Biochemist: The target is a bacterial RNA-binding protein, or possibly one domain of it, and the binder is a nanobody, with each chain numbered sequentially.

Target: MNECDMRVGSIVLSTQGRDKGNYFLVVAVEKGFVYLADGGMRKLSQPKKKNVRHVSDSGKVVDAIAVKLLAKQKVFDSEVKSALRQFQQESGE

Starting design: EVQLVESGGGLVQPGGSLRLSCAASGVTGSILIAGWFRQAPGKGREFVATHITDRSNSRTNYADSVKGRFTISRDNAGNSVYLQMNSLRAEDTAVYYCLFIDIESYYTSDDYGYWGQGTQVTVSS

Modelled complex:
């Protein structure tokens, strides 16, 4: 099992459940769990809590969004959606 | 407790330069996130730049609107962060706030940012 250091602002891939195969941004971290949003169907106002074993770390962190989240500054769903779109384009759609 | 002191703001003509400084005291964590945000009248705070040190690794990131014109840096020995602002434009006019996040891990249950009081930058012809 690969040990990945998922953190606020990490882009992760869901590996279980109805959202398997979708990318999300980590908006909060607890021991054993991450809270996920995509700025579309899974908005920042209602993040999905998932066990860390049900996601795979992409290795990409969106620093601008991470800093805002850690500093409790407003992040728009459109920022998350754009960051995920950019990541998927850069990783060879 | 972490204390932040900003300086270096002022009035400058378009095309000019300013260097902002922010000195922190009381920083103890192994993960130190420093940054600059700005706020124009009637608007929310806008991300400008960040410098992240995680143990021995560091990286920077900039808002698209300032890339190539602004440079964030930190001194090697202390907890001071700087923002070099070149090619200033009227839309850069704002109160600039420095931010430090001083943490030991990325668990978010009680992580806090420390903010300076702000320094005014005015770009006017």
């Amino acid at each position: 099992m690969n040990e990945c250091d998922m953190r606020v602002g990490s882009i992760v891939l869901s590996t279980q459940g109805r959202d398997k195969g979708n990318y999300f941004l980590v908006v909060a971290v607890e021991k054993g769990f991450v809270y996920l949003a995509d700025g579309g169907m899974r908005k920042l106002s209602q993040p999905k809590k998932k066990n860390v074993r049900h996601v795979s770390d992409s290795g990409k962190v969106v620093d601008a969004i991470a800093v805002k989240l850690l500093a409790k500054q407003k992040v728009f769903d459109s920022e998350v959606k754009s960051a995920l779109r950019q990541f998927q384009q850069e990783s060879g759609e | 407790e972490v204390q932040l002191v900003e300086s270096g703001g002022g009035l400058v003509q378009p095309g000019g330069s300013l260097r902002l400084s922010c000195a922190a005291s009381g920083v103890t964590g192994s993960i130190l996130i420093a940054g600059w945000f700005r706020q124009a009248p009637g608007k929310g705070r806008e991300f400008v730049a960040t410098h992240i040190t995680d143990r021995s690794n560091s990286r920077t990131n900039y808002a698209d609107s300032v890339k190539g014109r602004f440079t964030i840096s930190r001194d090697n020995a202390g907890n001071s962060v700087y923002l070099q602002m070149n090619s200033l434009r009227a839309e850069d006019t704002a109160v600039y706030y420095c931010l430090f996040i001083d943490i030991e891990s990325y668990y978010t249950s009680d992580d806090y940012g420390y903010w300076g009081q702000g320094t005014q930058v005015t770009v006017s012809s």

How does the design sit?

Structural biologist: The structures and binding outcomes here are all predictions, with no measured affinities behind them. The nanobody covers a helical stretch of the target. Its framework residues Phe37, Phe47 and Trp115, with Ile33, Thr50, Leu99 and Ile101 from the CDRs, pack along the target's Ala64, Val67, Lys68, Leu70, Ala71 and Gln73. In CDR2, Asp54 and Arg59 form salt bridges to the target's Arg7 and Asp63, respectively. CDR3 also reaches the strand carrying the target's Val29.

Biochemist: If I52V, R59G and I101M were the only differences from the starting design, would binding remain the same?

Structural biologist: No, it is predicted to fall sharply, and no reliable pose emerges. The binder's Ile52 and Arg59 originally meet the target's Asp63, and Ile101 lies against Leu70. Glycine cannot keep the salt bridge, a plausible cost, but this trial doesn't separate the mutations.

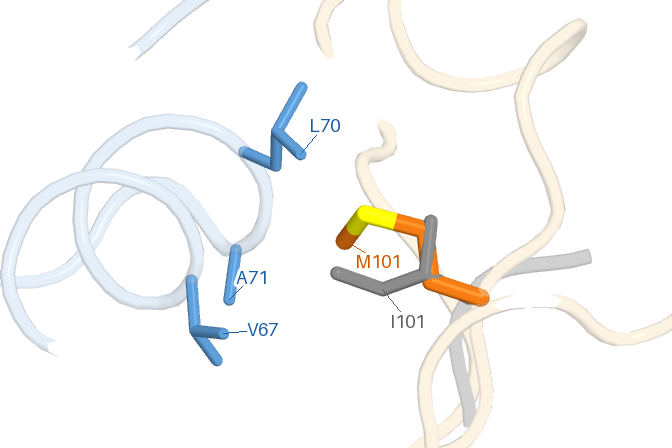
I101M laid onto the earlier pose, with the old side chain gray, the new one orange, and the target's Val67, Leu70 and Ala71 blue. The close-ups each come from a single predicted structure, whose polar contacts are dashed; a bond that most other predictions lack is treated as absent in the text.

Biochemist: Is binding lost with G113A?

Structural biologist: No, predicted binding improves, and this becomes the running best. Gly113 in CDR3 has no steady contact, while alanine grazes the target's Leu70 and Ala71. The methyl group may add a little nonpolar surface or stiffen the loop. Nearby, the binder's Tyr106 takes over from Thr108 against the target's Val8.

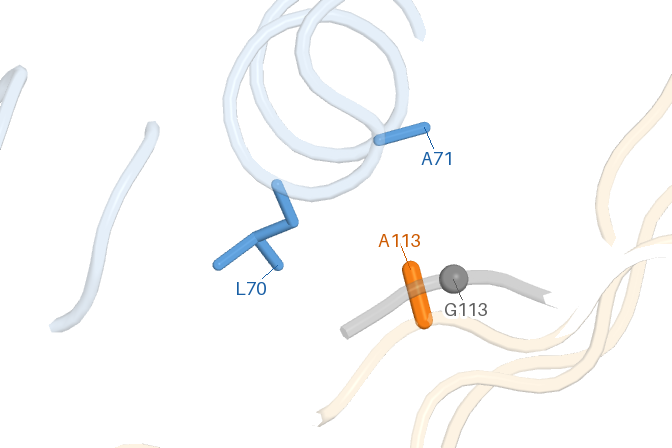
G113A with the target's Leu70 and Ala71.

Biochemist: Compare D111N with the running best: which binds more tightly?

Structural biologist: Neither; they look equivalent in the prediction, so Asp111 stays. This CDR3 aspartate has no regular partner, and asparagine only brushes the target's Leu70. The charge seems dispensable.

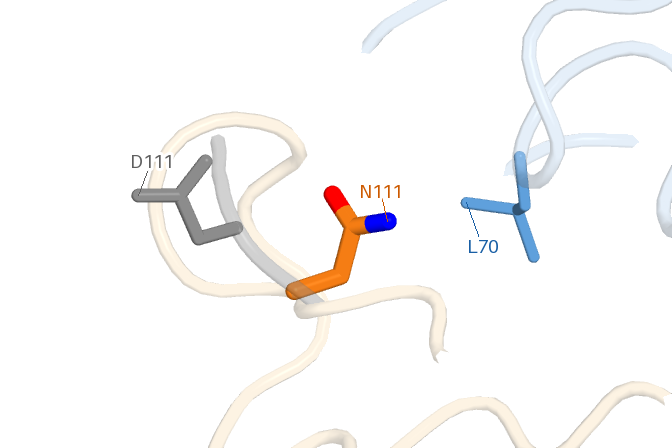
D111N, with the old binder laid onto the new pose, beside the target's Leu70.

Biochemist: Should I expect R55K to boost binding?

Structural biologist: No, expect no real change, and Arg55 stays. The swap keeps a positive charge in CDR2, and neither side chain holds on to the target in these models.

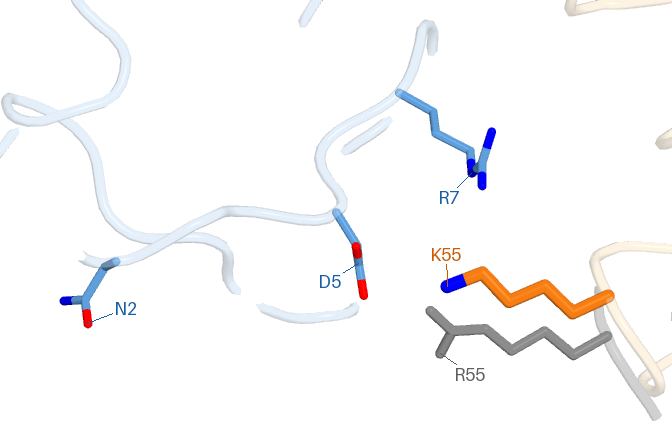
R55K with the target's Asn2, Asp5 and Arg7.

Biochemist: If Y112R were the only difference, would binding remain the same?

Structural biologist: Yes, it is predicted to stay about level, so the running best stands. Tyr112 in CDR3 rests on the target's Leu70, and arginine gives up that contact at no apparent cost.

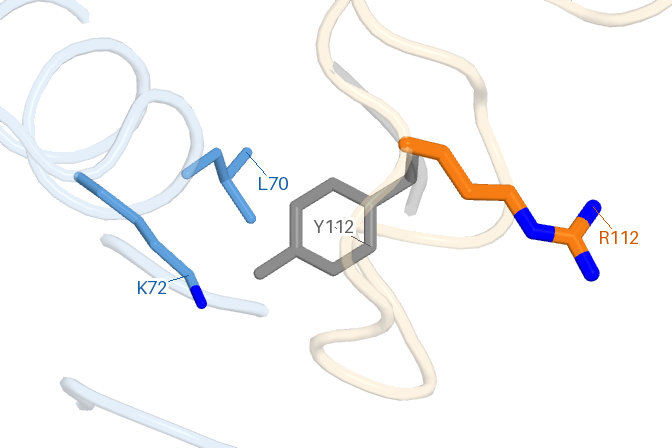
Y112R with the target's Leu70 and Lys72.

Biochemist: Is binding lost with the opposite charge, Y112E?

Structural biologist: No, it is preserved in the prediction, though Tyr112 is kept. Glutamate also lets go of the target's Leu70. Since either charge is tolerated, I infer that the ring's packing contributes little.

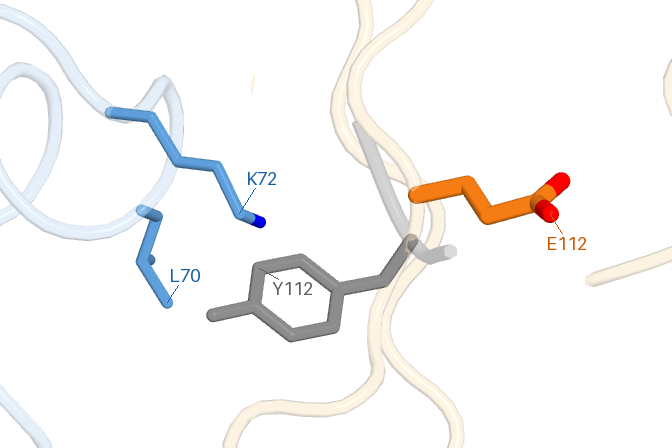
Y112E with the target's Leu70 and Lys72.

Biochemist: Which binds more tightly, the running best or a variant with D54F, R55M and I101T?

Structural biologist: The running best, by a wide predicted margin; the variant finds no convincing pose. Phenylalanine cannot replace Asp54's salt bridge to the target's Arg7, and threonine is smaller and more polar than the isoleucine against Leu70. Arg55 has no steady contact to lose. The individual costs are unknown.

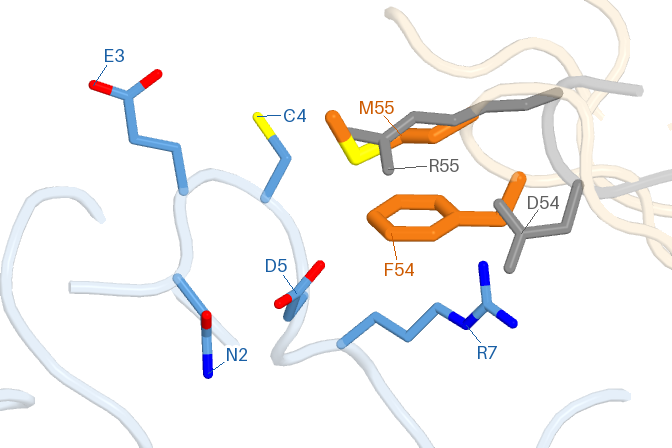
D54F and R55M with the target's Asn2, Glu3, Cys4, Asp5 and Arg7.

Biochemist: Should I expect R59L to boost binding?

Structural biologist: No, expect a steep decline, with no dependable pose, so Arg59 stays. Leucine has neither the charge nor the reach to pair with the target's Asp63. Because this mutation comes alone, it suggests that the salt bridge anchors the interface.

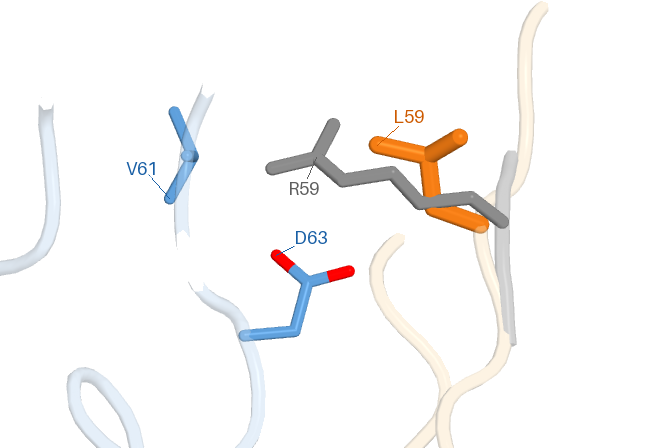
R59L laid onto the earlier pose, with the target's Val61 and Asp63.

Biochemist: With S109N as the only difference, would binding remain the same?

Structural biologist: No, it is predicted to increase, and Asn109 joins the running best. Neither serine nor asparagine at this CDR3 position steadily touches the target, so the contacts don't explain the gain.

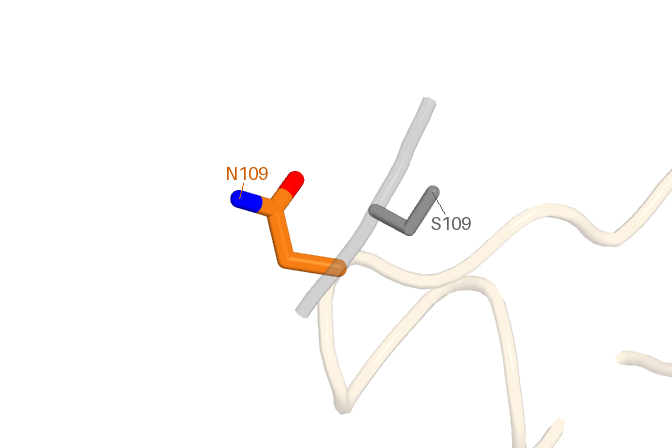
S109N, with no target residue close enough to be drawn.

Biochemist: Is binding lost with T50I, Y106V and Y107M?

Structural biologist: Yes, predicted binding drops a long way, and none is kept. In CDR2, Ile50 retains threonine's contact with the target's Val67 and adds Asp63. In CDR3, Tyr106 packs against the target's Val8 and Leu70 and hydrogen-bonds to the Val29 backbone, whereas valine merely skims Leu70. Met107 loses tyrosine's packing on Val29. Losing the rings may be what hurts, but no mutation is isolated.

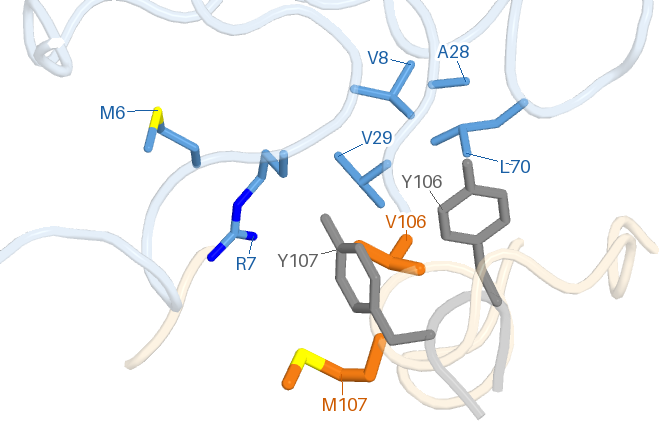
Y106V and Y107M with target residues including Val8, Val29 and Leu70.

Biochemist: Compare a variant carrying I52V, S56G and S58R with the running best: which binds more tightly?

Structural biologist: The variant, according to the prediction, and all of these CDR2 mutations carry forward. Val52 meets the target's Asp63 as isoleucine does, while positions 56 and 58 make no lasting contact before or after. The binder's Phe47 gains the target's Val67, and Thr50 gains Asp63. That suggests closer seating on the helix, though the credit belongs to the set.

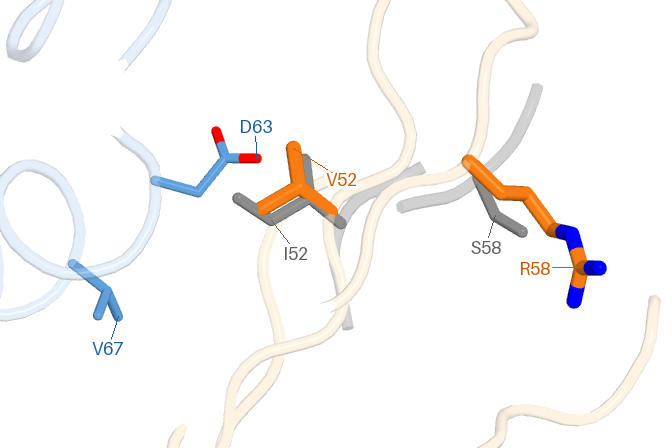
I52V and S58R with the target's Asp63 and Val67.

Biochemist: Should I expect I101Q to boost binding?

Structural biologist: No, expect a decline, so Ile101 remains. Glutamine keeps the contact with the target's Leu70, adds packing on Val67 and hydrogen-bonds to its backbone, but the binder's Leu99 loses Ala71. Burying an amide in this nonpolar patch may cost more than the bond repays.

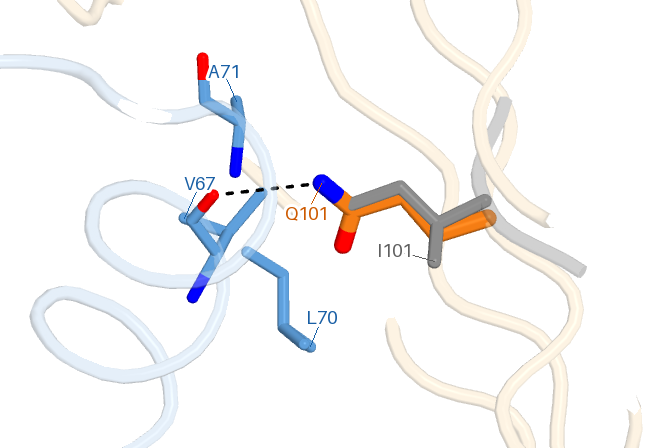
I101Q with the target's Val67, Leu70 and Ala71.

Biochemist: If I33V, D54Y and R59E were the only differences, would binding remain the same?

Structural biologist: No, it is predicted to be far weaker, and the running best stands. Val33 still touches the target's Val67, but Tyr54 trades the salt bridge to Arg7 for simple packing. Glu59 hardly reaches the target's Asp63, which should repel it. The binder's Phe37 and Phe47 also lose helix contacts. The broken charge pairs are likely contributors, though their shares are unknown.

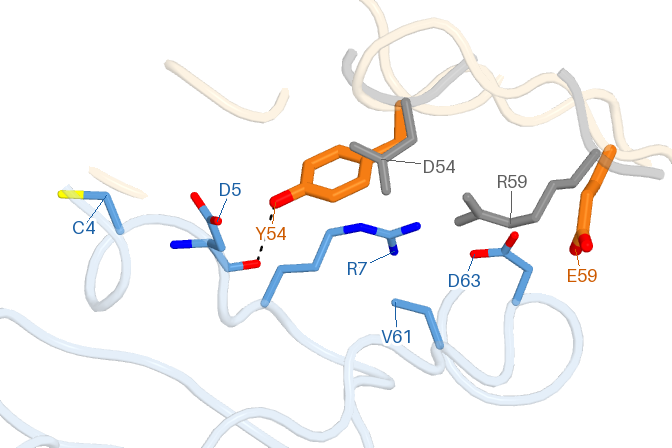
D54Y and R59E with target residues including Arg7 and Asp63.

Biochemist: Is binding lost with I33V alone?

Structural biologist: Yes, predicted binding declines, though less than with the combination, and Ile33 stays. Both side chains at this CDR1 position touch the target's Val67. With valine, however, the binder's Phe37 loses Lys68, Phe47 loses Val67 and Thr50 loses Asp63. Isoleucine's extra carbon may help the whole surface sit snugly.

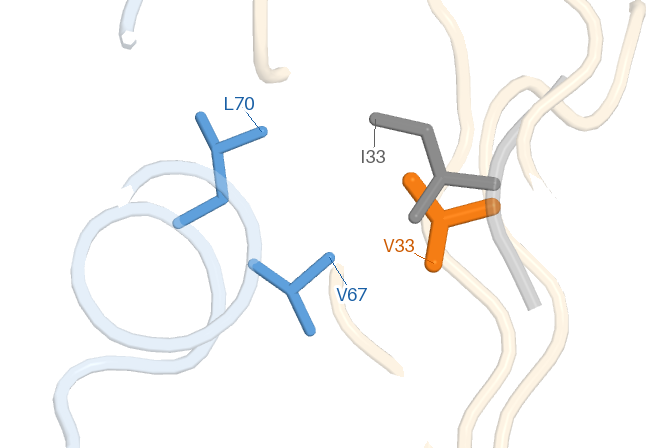
I33V with the target's Val67 and Leu70.

Biochemist: Between the running best and a variant with I101L, Y107I and A113W, which binds more tightly?

Structural biologist: The running best is predicted to be much tighter. Leu101 keeps the target's Leu70 and adds Val67, but the binder's Ile103 loses Leu70. Ile107 gives up tyrosine's contact with the target's Val29, and Trp113, for all its bulk, only grazes Leu70 as alanine does. CDR3 may fit less well overall, but I can't single out a cause.

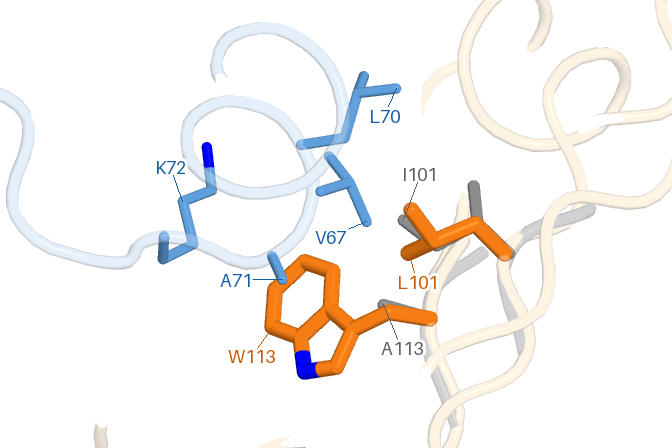
I101L and A113W with the target's Val67, Leu70, Ala71 and Lys72.

Biochemist: Should I expect V52Y to boost binding?

Structural biologist: No, weaker binding is expected, and Val52 is retained. Tyrosine still lies against the target's Asp63, but the binder's Thr50 loses that residue and Phe37 loses Lys68. The ring may be too bulky for a spot that accommodates valine or isoleucine.

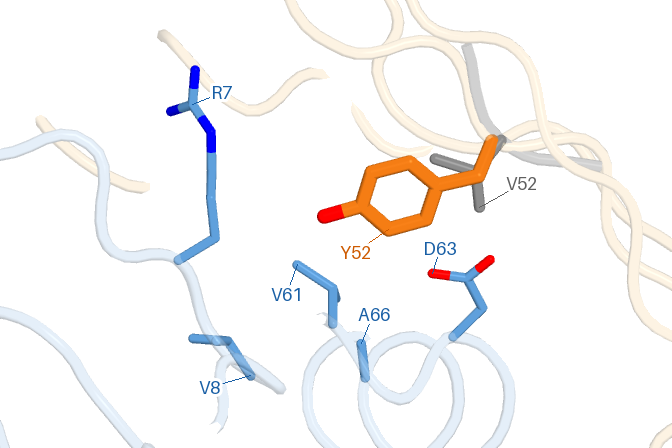
V52Y with target residues including Val61, Asp63 and Ala66.

Biochemist: If R55A were the only difference, would binding remain the same?

Structural biologist: Yes, it is predicted to be much the same, so Arg55 stays. In the running best, it now forms a salt bridge to the target's Asp5 while sitting near the like-charged Arg7. Alanine removes both interactions, which may roughly cancel.

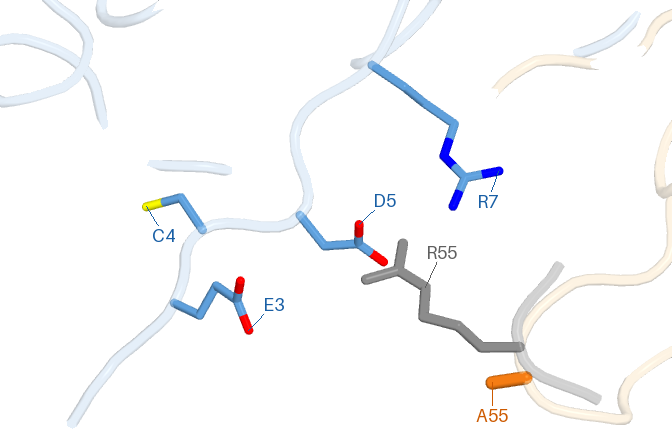
R55A with the target's Glu3, Cys4, Asp5 and Arg7.

Biochemist: Which design comes out best overall?

Structural biologist: The one carrying G113A, S109N, I52V, S56G and S58R. It is predicted to bind far better than the start, with a confidently modelled interface.

Final design: EVQLVESGGGLVQPGGSLRLSCAASGVTGSILIAGWFRQAPGKGREFVATHVTDRGNRRTNYADSVKGRFTISRDNAGNSVYLQMNSLRAEDTAVYYCLFIDIESYYTNDDYAYWGQGTQVTVSS

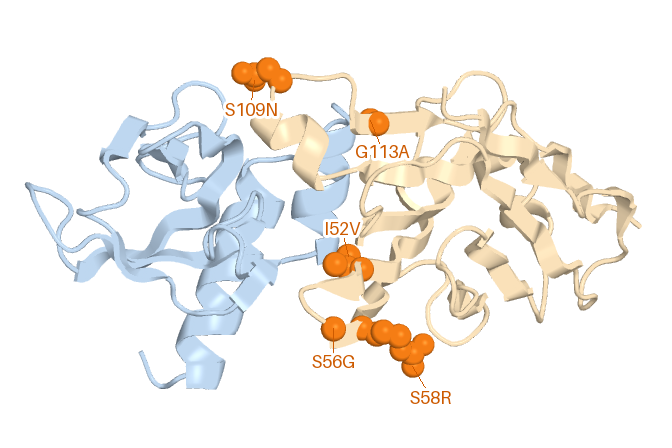
The final complex, with the target pale blue, the binder pale orange, and side chains that differ from the start as orange spheres.

Biochemist: So what does this target want from a binder?

Structural biologist: The predictions favor a close, largely nonpolar fit over the target's Val67, Leu70 and Ala71. The binder supplies it with isoleucine at 33 and 101, Leu99 and Ile103, and the framework aromatics Phe37, Phe47 and Trp115. They also favor a compact branched residue at 52, alanine over glycine at 113 and, for unclear reasons, asparagine over serine at 109.

Among the charges, the clearest case is for the binder's Arg59 opposite the target's Asp63. Asp54 opposite Arg7 looks worth keeping, as do Tyr106 and Tyr107 by the target's Val29, although those are only changed alongside other mutations. Binder positions 55, 111 and 112 appear tolerant.

The things to avoid are removing or reversing the charge at 59, shortening Ile33, putting a polar side chain at 101 and crowding position 52. A new contact doesn't by itself improve predicted binding, especially if the neighboring residues lose their hold on the helix.